A phenylalanine on a helix is the most distinctive feature of this site: four side chains from two loops of the starting binder gather on it. It belongs to the target, a pentatricopeptide repeat-containing protein from Symbiodinium. The binder is a nanobody, a single antibody domain that makes contact mainly through three variable loops, CDR1 to CDR3. Nothing described here was made or tested in a laboratory; structures and binding effects alike are computed predictions.

Target sequence: MNELLSASVSRDGIKRALTSWGDGLLRARSAEGKKALQELAQRRPGAFCHVLDLVRAGEAPKTLPLRKKHVHTAILAFGKEQLWQQALRLFSAMPEAKLRPGVISFNATISALEKAVDF

Starting design: QVKLEESGGGLVQAGGSLRLSCAASGRIFSNSIMGWFRQTPGKERELVAAIDPSGSSTHYADSVKGRFTISRDNAKSTVYLQMNSLKPEDTAVYYCAALSISTYEAYWGPGTQVTVSS

Modelled complex:
């Protein structure tokens, strides 16, 4: 599951990495898919945004094991980089990716914002 | 242009209560996370409380949890901060903020002074 971590940072590179798994393989090895998504969200949150964009566009495999936890990880990763607008974009994109934001989602977003928002 | 205006600040005895209001002009309010921040001289601004656009999720700093309550009235484009059991360490300038989820911009009020005497 280093295909996502070694993929080009471009949207097309991420799309190719996700589709190389196919729906059957993602279903059979969903734990590896979840781990890869977690590592991508933690280590390359900008590239992780492309996963969410593909899901919103209906261009990701339908068996992709995407969880709210992955989005929360990317939100917090953007917060550490002082990129509060990107964290807010991820939060606002959750409903369109069919991930209903809850209290944990909101708290992650506020944590990313509280030290980075300028006067 | 969006304008935010705080009111309700002032001087209060320790243990007392105040309610801050922040009225927003324009249509940005309904698509914004609303928040209260505070700053004391010589310190960085800190988040006090935040509320999502629907009002269903709230967040509080540990230092105010259980004492302060954030709420919003979307029909009036107003966010509130009810501050109970006030302590001298709550003394600060309180700023209202709107963090738009549609434009990804932050809007700030001019601030209102809250002073809690011991």
């Amino acid at each position: 599951m280093n295909e996502l971590l070694s993929a080009s940072v471009s949207r097309d590179g991420i799309k190719r990495a996700l589709t190389s798994w196919g729906d059957g393989l993602l279903r059979a090895r969903s734990a590896e898919g979840k781990k890869a998504l977690q590592e991508l969200a933690q280590r390359r949150p900008g590239a992780f945004c492309h996963v969410l964009d593909l899901v919103r566009a209906g261009e990701a495999p339908k068996t992709l094991p995407l969880r709210k936890k992955h989005v929360h990880t990317a939100i917090l990763a953007f917060g550490k980089e002082q990129l509060w607008q990107q964290a807010l974009r991820l939060f606002s994109a959750m409903p369109e990716a069919k991930l209903r934001p809850g209290v944990i989602s909101f708290n992650a977003t506020i944590s990313a914002l509280e030290k980075a928002v300028d006067f | 242009q969006v304008k935010l205006e705080e009111s309700g600040g002032g001087l209060v005895q320790a243990g007392g209560s105040l309610r801050l209001s922040c009225a927003a002009s324009g249509r940005i309010f309904s698509n914004s996370i609303m928040g209260w921040f505070r700053q004391t001289p010589g310190k960085e601004r800190e988040l006090v409380a935040a509320i999502d656009p629907s009002g269903s999720s709230t967040h509080y700093a540990d230092s105010v949890k259980g004492r302060f309550t954030i709420s919003r009235d979307n029909a009036k484009s107003t966010v509130y901060l009810q501050m109970n059991s006030l302590k001298p360490e709550d003394t600060a300038v309180y700023y209202c903020a709107a963090l738009s989820i549609s434009t990804y911009e932050a809007y700030w009020g001019p601030g209102t002074q809250v002073t809690v005497s011991s």

Residues are numbered sequentially along each chain. The phenylalanine is target F106, and binder residues I33 (CDR1), A50, D52, S57 and H59 (all CDR2) pack around it, with I33 reaching in from its own loop. H59 also hydrogen-bonds to target N107. CDR3 covers a neighbouring patch: I101 lies on target L88, A106 on target W84, and Y104 spans target Q85, L88 and R89. Each mutant below is compared with the best design so far, which at first is the starting design.

## Mutant 1: A50G

Looking at A50G, the predicted binding verdict is unfavorable, and the starting design stays the best so far. A50, in CDR2, rests its small side chain on target F106 and I110. With glycine, the model no longer gives a trustworthy placement, so no new contacts can be read. A likely reason is the loss of the methyl group, which offered nonpolar surface to two nonpolar neighbours.

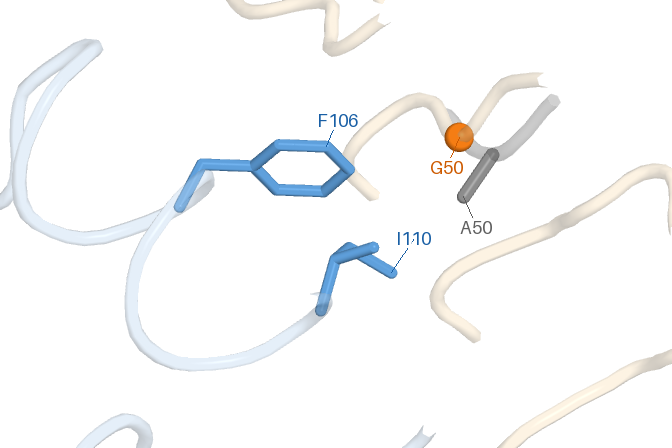
Close-up of A50G, with the old side chain gray, the new one orange and target residues F106 and I110 blue. These views use one predicted model apiece and draw its polar contacts as dashes; some don't hold up in repeat predictions, and the text doesn't count them.

## Mutant 2: Y104E

There is reason to expect that Y104E makes binding to the target weaker; the substitution is not kept. Y104, in CDR3, packs on target Q85, L88 and R89, its side chain hydrogen-bonds to target S92, and its backbone hydrogen-bonds to Q85. Glutamate leaves the interface without a reliable pose. Its negative charge might have suited R89, but it probably does not replace the aromatic surface lost over L88.

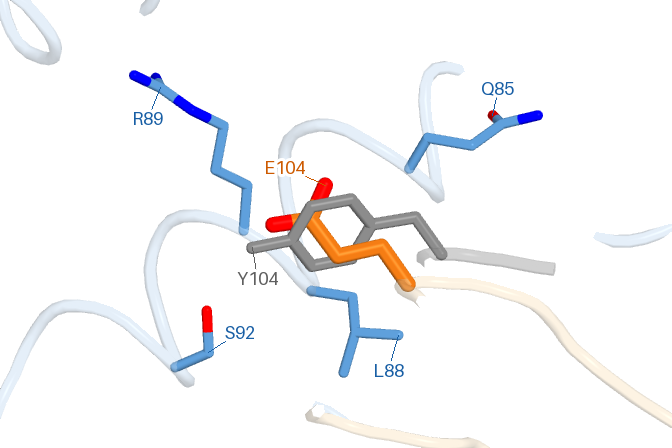
Close-up of Y104E with target residues Q85, L88, R89 and S92.

## Mutant 3: Y104R

Computed for Y104R: far weaker binding to the target. The best design so far keeps its tyrosine. The same contacts with Q85, L88, R89 and S92 are at stake, and again the model cannot place the mutant with confidence. Arginine also gives up the aromatic ring, and its positive charge would sit near the target's own positive R89, a plausible source of repulsion.

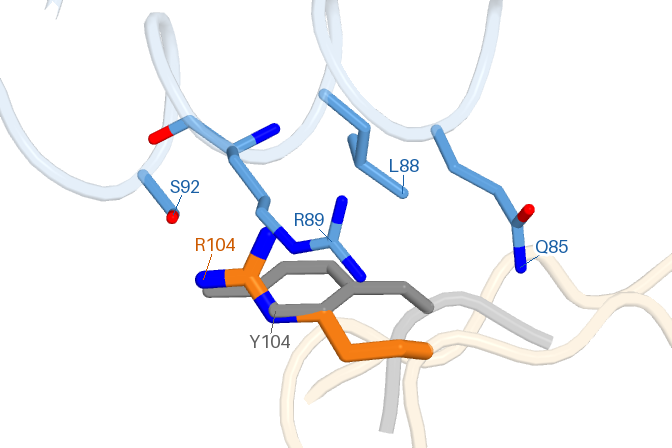
Y104R laid onto the earlier design's pose, with target residues Q85, L88, R89 and S92.

## Mutant 4: A50P

Looking at A50P, the predicted binding verdict is strongly unfavorable, and alanine remains at position 50. This is the CDR2 residue that packs on target F106 and I110. Proline is nonpolar, like the surface it would face, yet the predicted complex loses its definition. Proline restricts the backbone, which may disturb a loop whose neighbours also rest on F106.

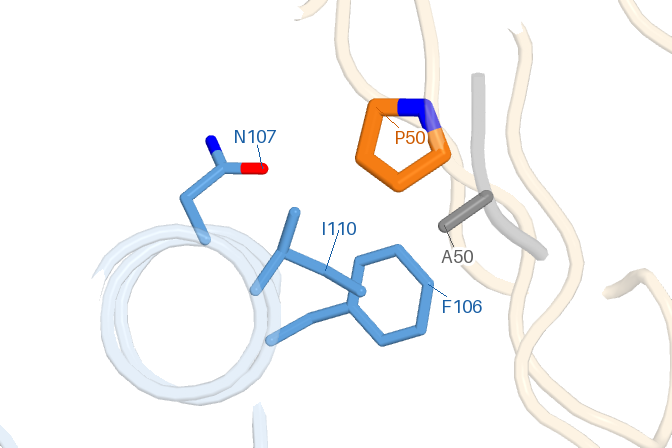
Close-up of A50P with target residues F106, N107 and I110.

## Mutant 5: S57D, Y104R and A106L

There is reason to expect that S57D, Y104R and A106L together make binding to the target far weaker, and none of the three is carried forward. In the best design so far, S57 in CDR2 packs on target F106, while in CDR3 Y104 covers Q85, L88 and R89 and A106 lies on W84. The triple mutant has no dependable pose. Y104R alone is already predicted to be far weaker, so it could account for the result; the effects of S57D and A106L remain unknown.

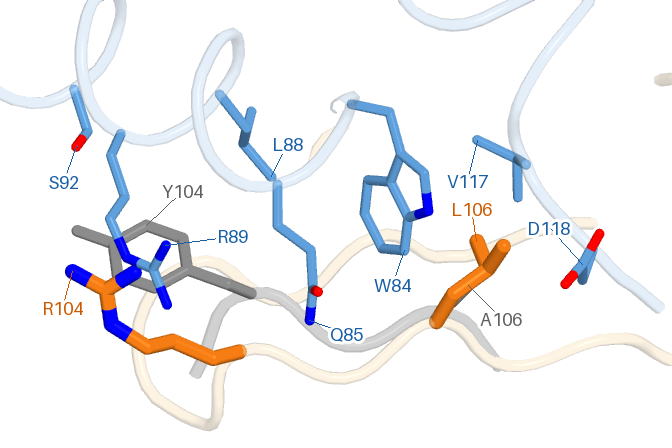
Y104R and A106L laid onto the earlier design's pose, with target residues W84, Q85, L88, R89, S92, V117 and D118.

## Mutant 6: Y104G

Computed for Y104G: far weaker binding to the target. The tyrosine stays. Glycine has no side chain to cover Q85, L88 and R89 or to hydrogen-bond to S92, and the model finds no convincing arrangement for the mutant. The simplest inference is that the CDR3 loop needs a substantial side chain here.

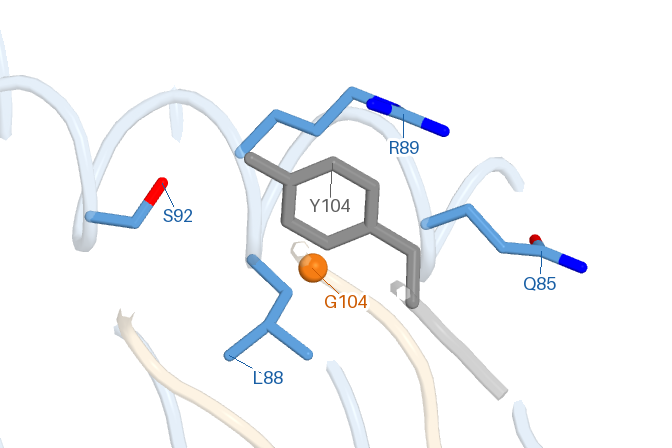
Close-up of Y104G with target residues Q85, L88, R89 and S92.

## Mutant 7: D52I

Looking at D52I, the predicted binding verdict is strongly unfavorable, so the aspartate is retained. D52, in CDR2, packs on target F106. A nonpolar isoleucine might seem a better companion for a phenylalanine, but the interface is no longer predicted with confidence. The contacts do not explain why; they show no target partner for the aspartate's charge.

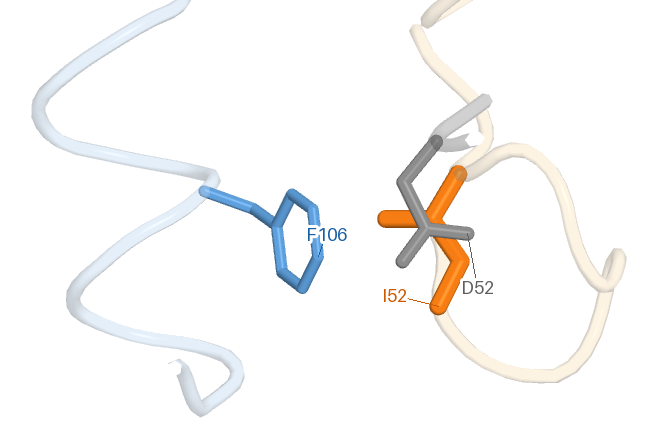
Close-up of D52I with target residue F106.

## Mutant 8: I51V, S57N and Y104F

There is reason to expect that I51V, S57N and Y104F together make binding to the target stronger, and the triple mutant becomes the best design so far. In CDR2, position 51 makes only marginal contact with target F106 before and after. S57 packs on F106; N57 does too, and adds contact with target G102 and a hydrogen bond from its side chain to the backbone of V103. In CDR3, F104 keeps the packing on Q85, L88 and R89 and the backbone hydrogen bond to Q85, but gives up the tyrosine's hydrogen bond to S92. The new asparagine contacts may help, though the three effects are not separated.

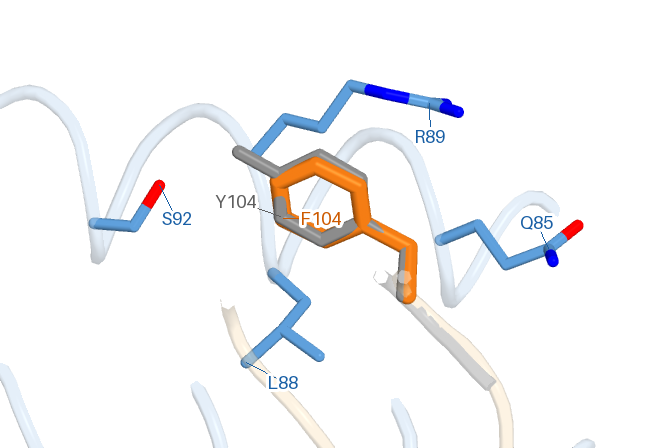
Close-up of Y104F with target residues Q85, L88, R89 and S92.

## Mutant 9: S100T

Computed for S100T: far weaker binding to the target. The best design so far keeps S100. This CDR3 residue only grazes target L88, yet with threonine the predicted pose becomes unreliable. Threonine keeps the hydroxyl and adds a methyl group, so the extra bulk may be unwelcome in the loop, but the contacts themselves do not account for so large a drop.

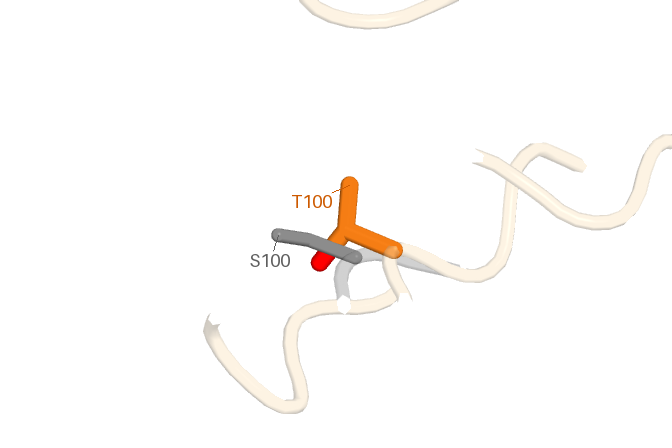
Close-up of S100T, where no target residue is close enough to be drawn.

## Mutant 10: I101L

Looking at I101L, the predicted binding verdict is favorable, and L101 joins the best design so far. In CDR3, I101 packs on target L88 and S92. Leucine holds both and also reaches target F91, while nearby F104 loses its packing on Q85. The added nonpolar contact with F91 is a reasonable explanation for the gain.

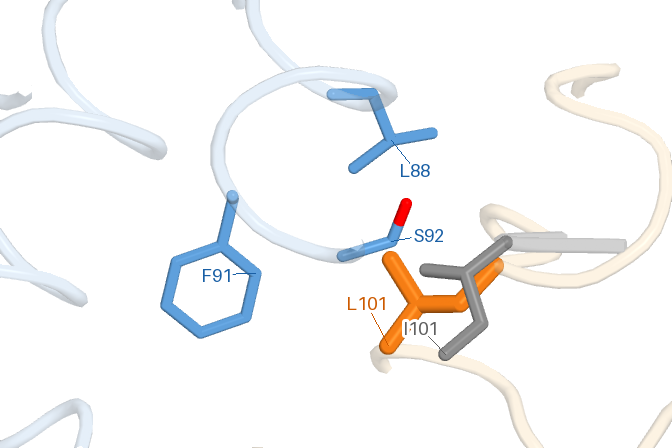
Close-up of I101L with target residues L88, F91 and S92.

## Mutant 11: F104L

There is reason to expect that F104L makes binding to the target weaker, and phenylalanine stays. F104 packs on target L88, R89 and S92, with its backbone hydrogen-bonded to Q85. Leucine preserves that hydrogen bond and the packing on L88 and R89, and exchanges S92 for Q85. Elsewhere, binder F37 loses contact with target V117. Leucine is nonpolar but not aromatic, so the loss of the flat ring is the likely cost.

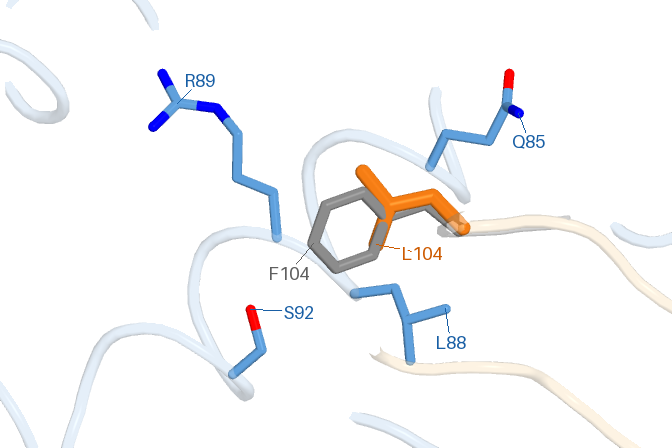
Close-up of F104L with target residues Q85, L88, R89 and S92.

## Mutant 12: A50T, S100F and L101I

Computed for A50T, S100F and L101I together: far weaker binding to the target. None of the three is kept. A50 packs on target F106 and I110, S100 skims L88, and L101 packs on L88, F91 and S92. The mutant has no pose that can be relied on. L101I reverses a substitution predicted to help, so it may contribute, but nothing here isolates it from the bulkier side chains at positions 50 and 100.

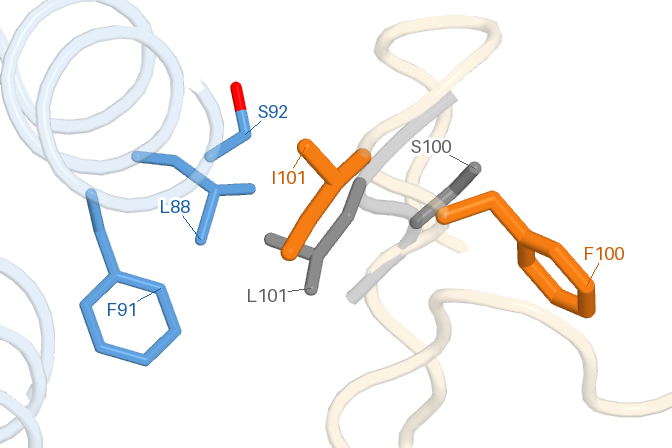
L101I and S100F laid onto the earlier design's pose, with target residues L88, F91 and S92.

## Mutant 13: F104V

Looking at F104V, the predicted binding verdict is unfavorable, and F104 remains in the best design so far. Valine keeps the backbone hydrogen bond to target Q85 and packs on Q85, L88 and R89, but no longer on S92. The list of contacts is nearly as long as before. As with leucine, the probable weakness is a smaller side chain without an aromatic ring.

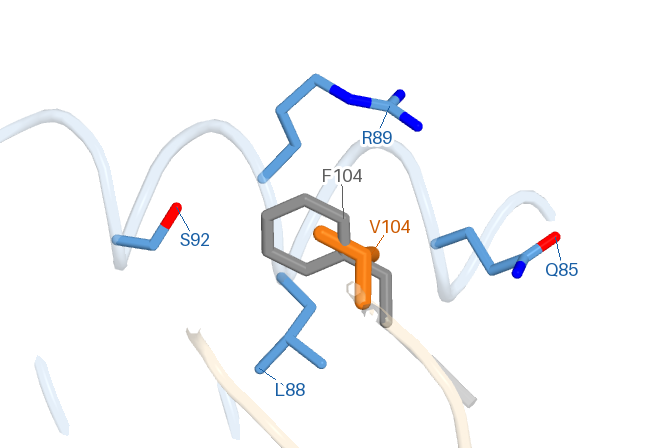
Close-up of F104V with target residues Q85, L88, R89 and S92.

## Mutant 14: L99F

There is reason to expect that L99F makes binding to the target stronger, and F99 enters the best design so far. L99, in CDR3, packs on target L113 alone. Phenylalanine touches W84, L88, L113 and A116, all nonpolar. Binder I33 also gains contact with L113, while A50 loses its contact with F106 but still rests on I110. The larger aromatic side chain probably helps by covering more of this nonpolar patch.

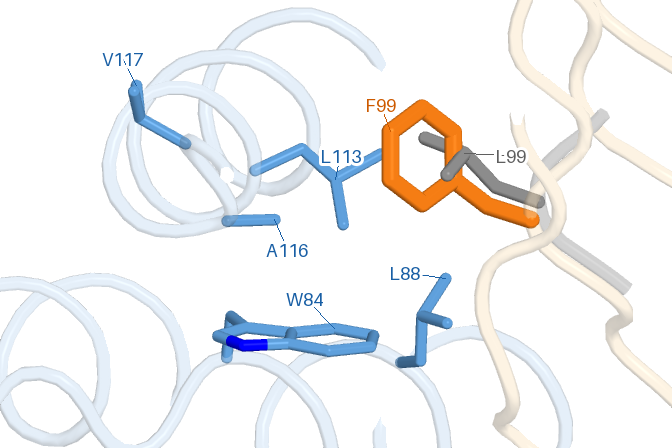
Close-up of L99F with target residues W84, L88, L113, A116 and V117.

## Mutant 15: F104Y

Computed for F104Y: essentially unaltered binding to the target. The best design so far keeps phenylalanine. Tyrosine restores the side-chain hydrogen bond to target S92 and retains the packing on L88 and R89 and the backbone hydrogen bond to Q85. The added bond may be offset by the cost of taking a polar hydroxyl out of water. Either aromatic residue appears to serve.

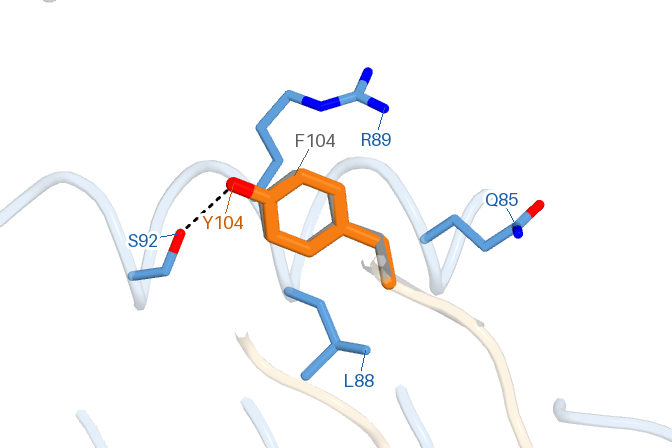
Close-up of F104Y with target residues Q85, L88, R89 and S92.

## Mutant 16: D52Q

Looking at D52Q, the predicted binding verdict is unfavorable, and D52 stays. Glutamine still packs on target F106, and binder N57 even gains contact with target V103. The substitution removes a negative charge and lengthens the side chain, but the contacts do not show why either should matter.

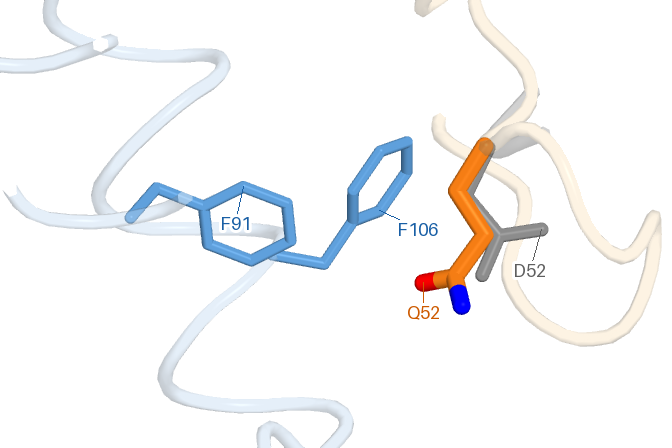
Close-up of D52Q with target residues F91 and F106.

## Mutant 17: D52L

There is reason to expect that D52L makes binding to the target weaker, so the best design so far is unchanged. Leucine keeps the packing on target F106 and adds F91. More nonpolar contact therefore comes with a poorer prediction, and the contacts leave this unexplained.

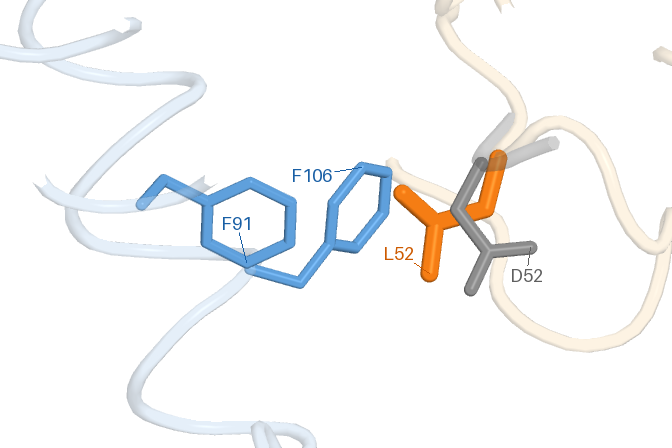
Close-up of D52L with target residues F91 and F106.

## Mutant 18: E105P

Computed for E105P: far weaker binding to the target. The glutamate is retained. E105, in CDR3, only brushes target W84 and Q85, so little direct contact is at risk, yet the mutant's pose cannot be trusted. Proline's restricted backbone may disturb the loop between F104 and A106, both of which pack on the target.

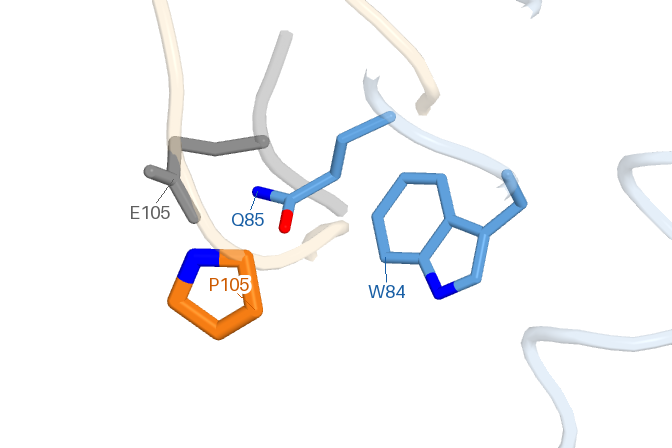
E105P laid onto the earlier design's pose, with target residues W84 and Q85.

## Mutant 19: S100A

Looking at S100A, the predicted binding verdict is neutral, and serine stays in the best design so far. Alanine grazes target L88 just as serine does, while F104 loses its packing on S92. The serine hydroxyl therefore seems to matter little.

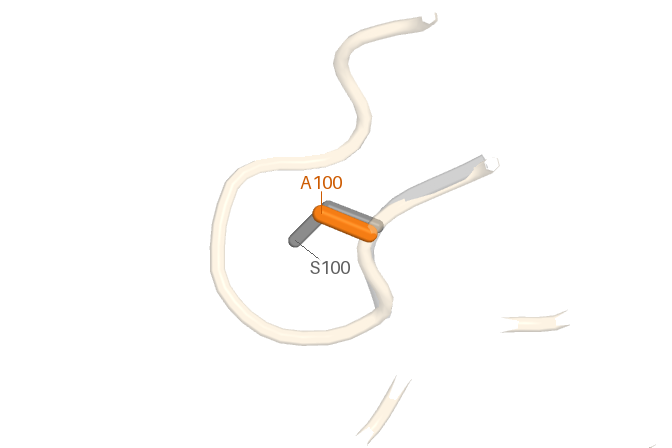
Close-up of S100A, where no target residue is close enough to be drawn.

## The overall best design

The overall best is the design reached with L99F. It carries I51V, S57N, L99F, I101L and Y104F, and is predicted to bind far more strongly than the starting design. In its final modelled interface, N57 packs on target F106, but its hydrogen bond to V103 is no longer seen.

Final design: QVKLEESGGGLVQAGGSLRLSCAASGRIFSNSIMGWFRQTPGKERELVAAVDPSGSNTHYADSVKGRFTISRDNAKSTVYLQMNSLKPEDTAVYYCAAFSLSTFEAYWGPGTQVTVSS

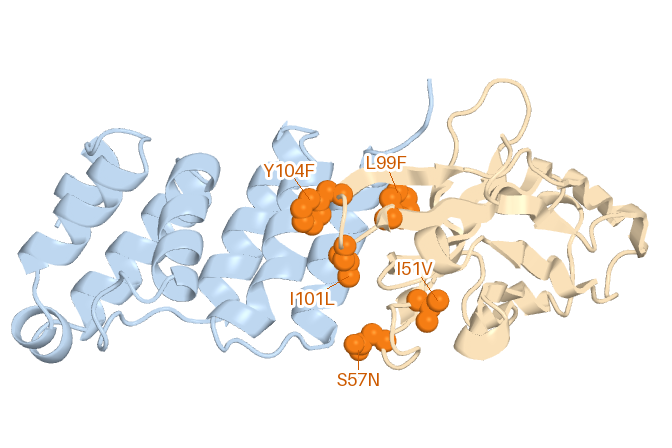
The whole final complex, target pale blue and binder pale orange, with the side chains that differ from the start as orange spheres.

## What this target wants from a binder

The predictions favor a nonpolar CDR3 surface against the target's helices. Position 99 is best filled by phenylalanine, which covers W84, L88, L113 and A116. Position 101 favors leucine, which reaches F91 as well as L88 and S92. Position 104 calls for an aromatic ring: phenylalanine and tyrosine are predicted to be about equal, leucine and valine weaker, and glutamate, arginine and glycine also unfavorable.

Around F106, the predictions favor keeping alanine at position 50, since glycine and proline both score as losses; threonine was seen only in a failing combination. Aspartate is preferred at position 52 over isoleucine, leucine and glutamine, for reasons the contacts do not reveal. Asparagine at position 57 arrived in a favorable trio, so its own share is uncertain, as is that of valine at position 51.

Some positions matter despite touching little. Position 100 accepts serine or alanine but not threonine, and proline at position 105 is best avoided. Here, the predictions favor preserving the shape of the CDR3 loop as much as adding contacts to it.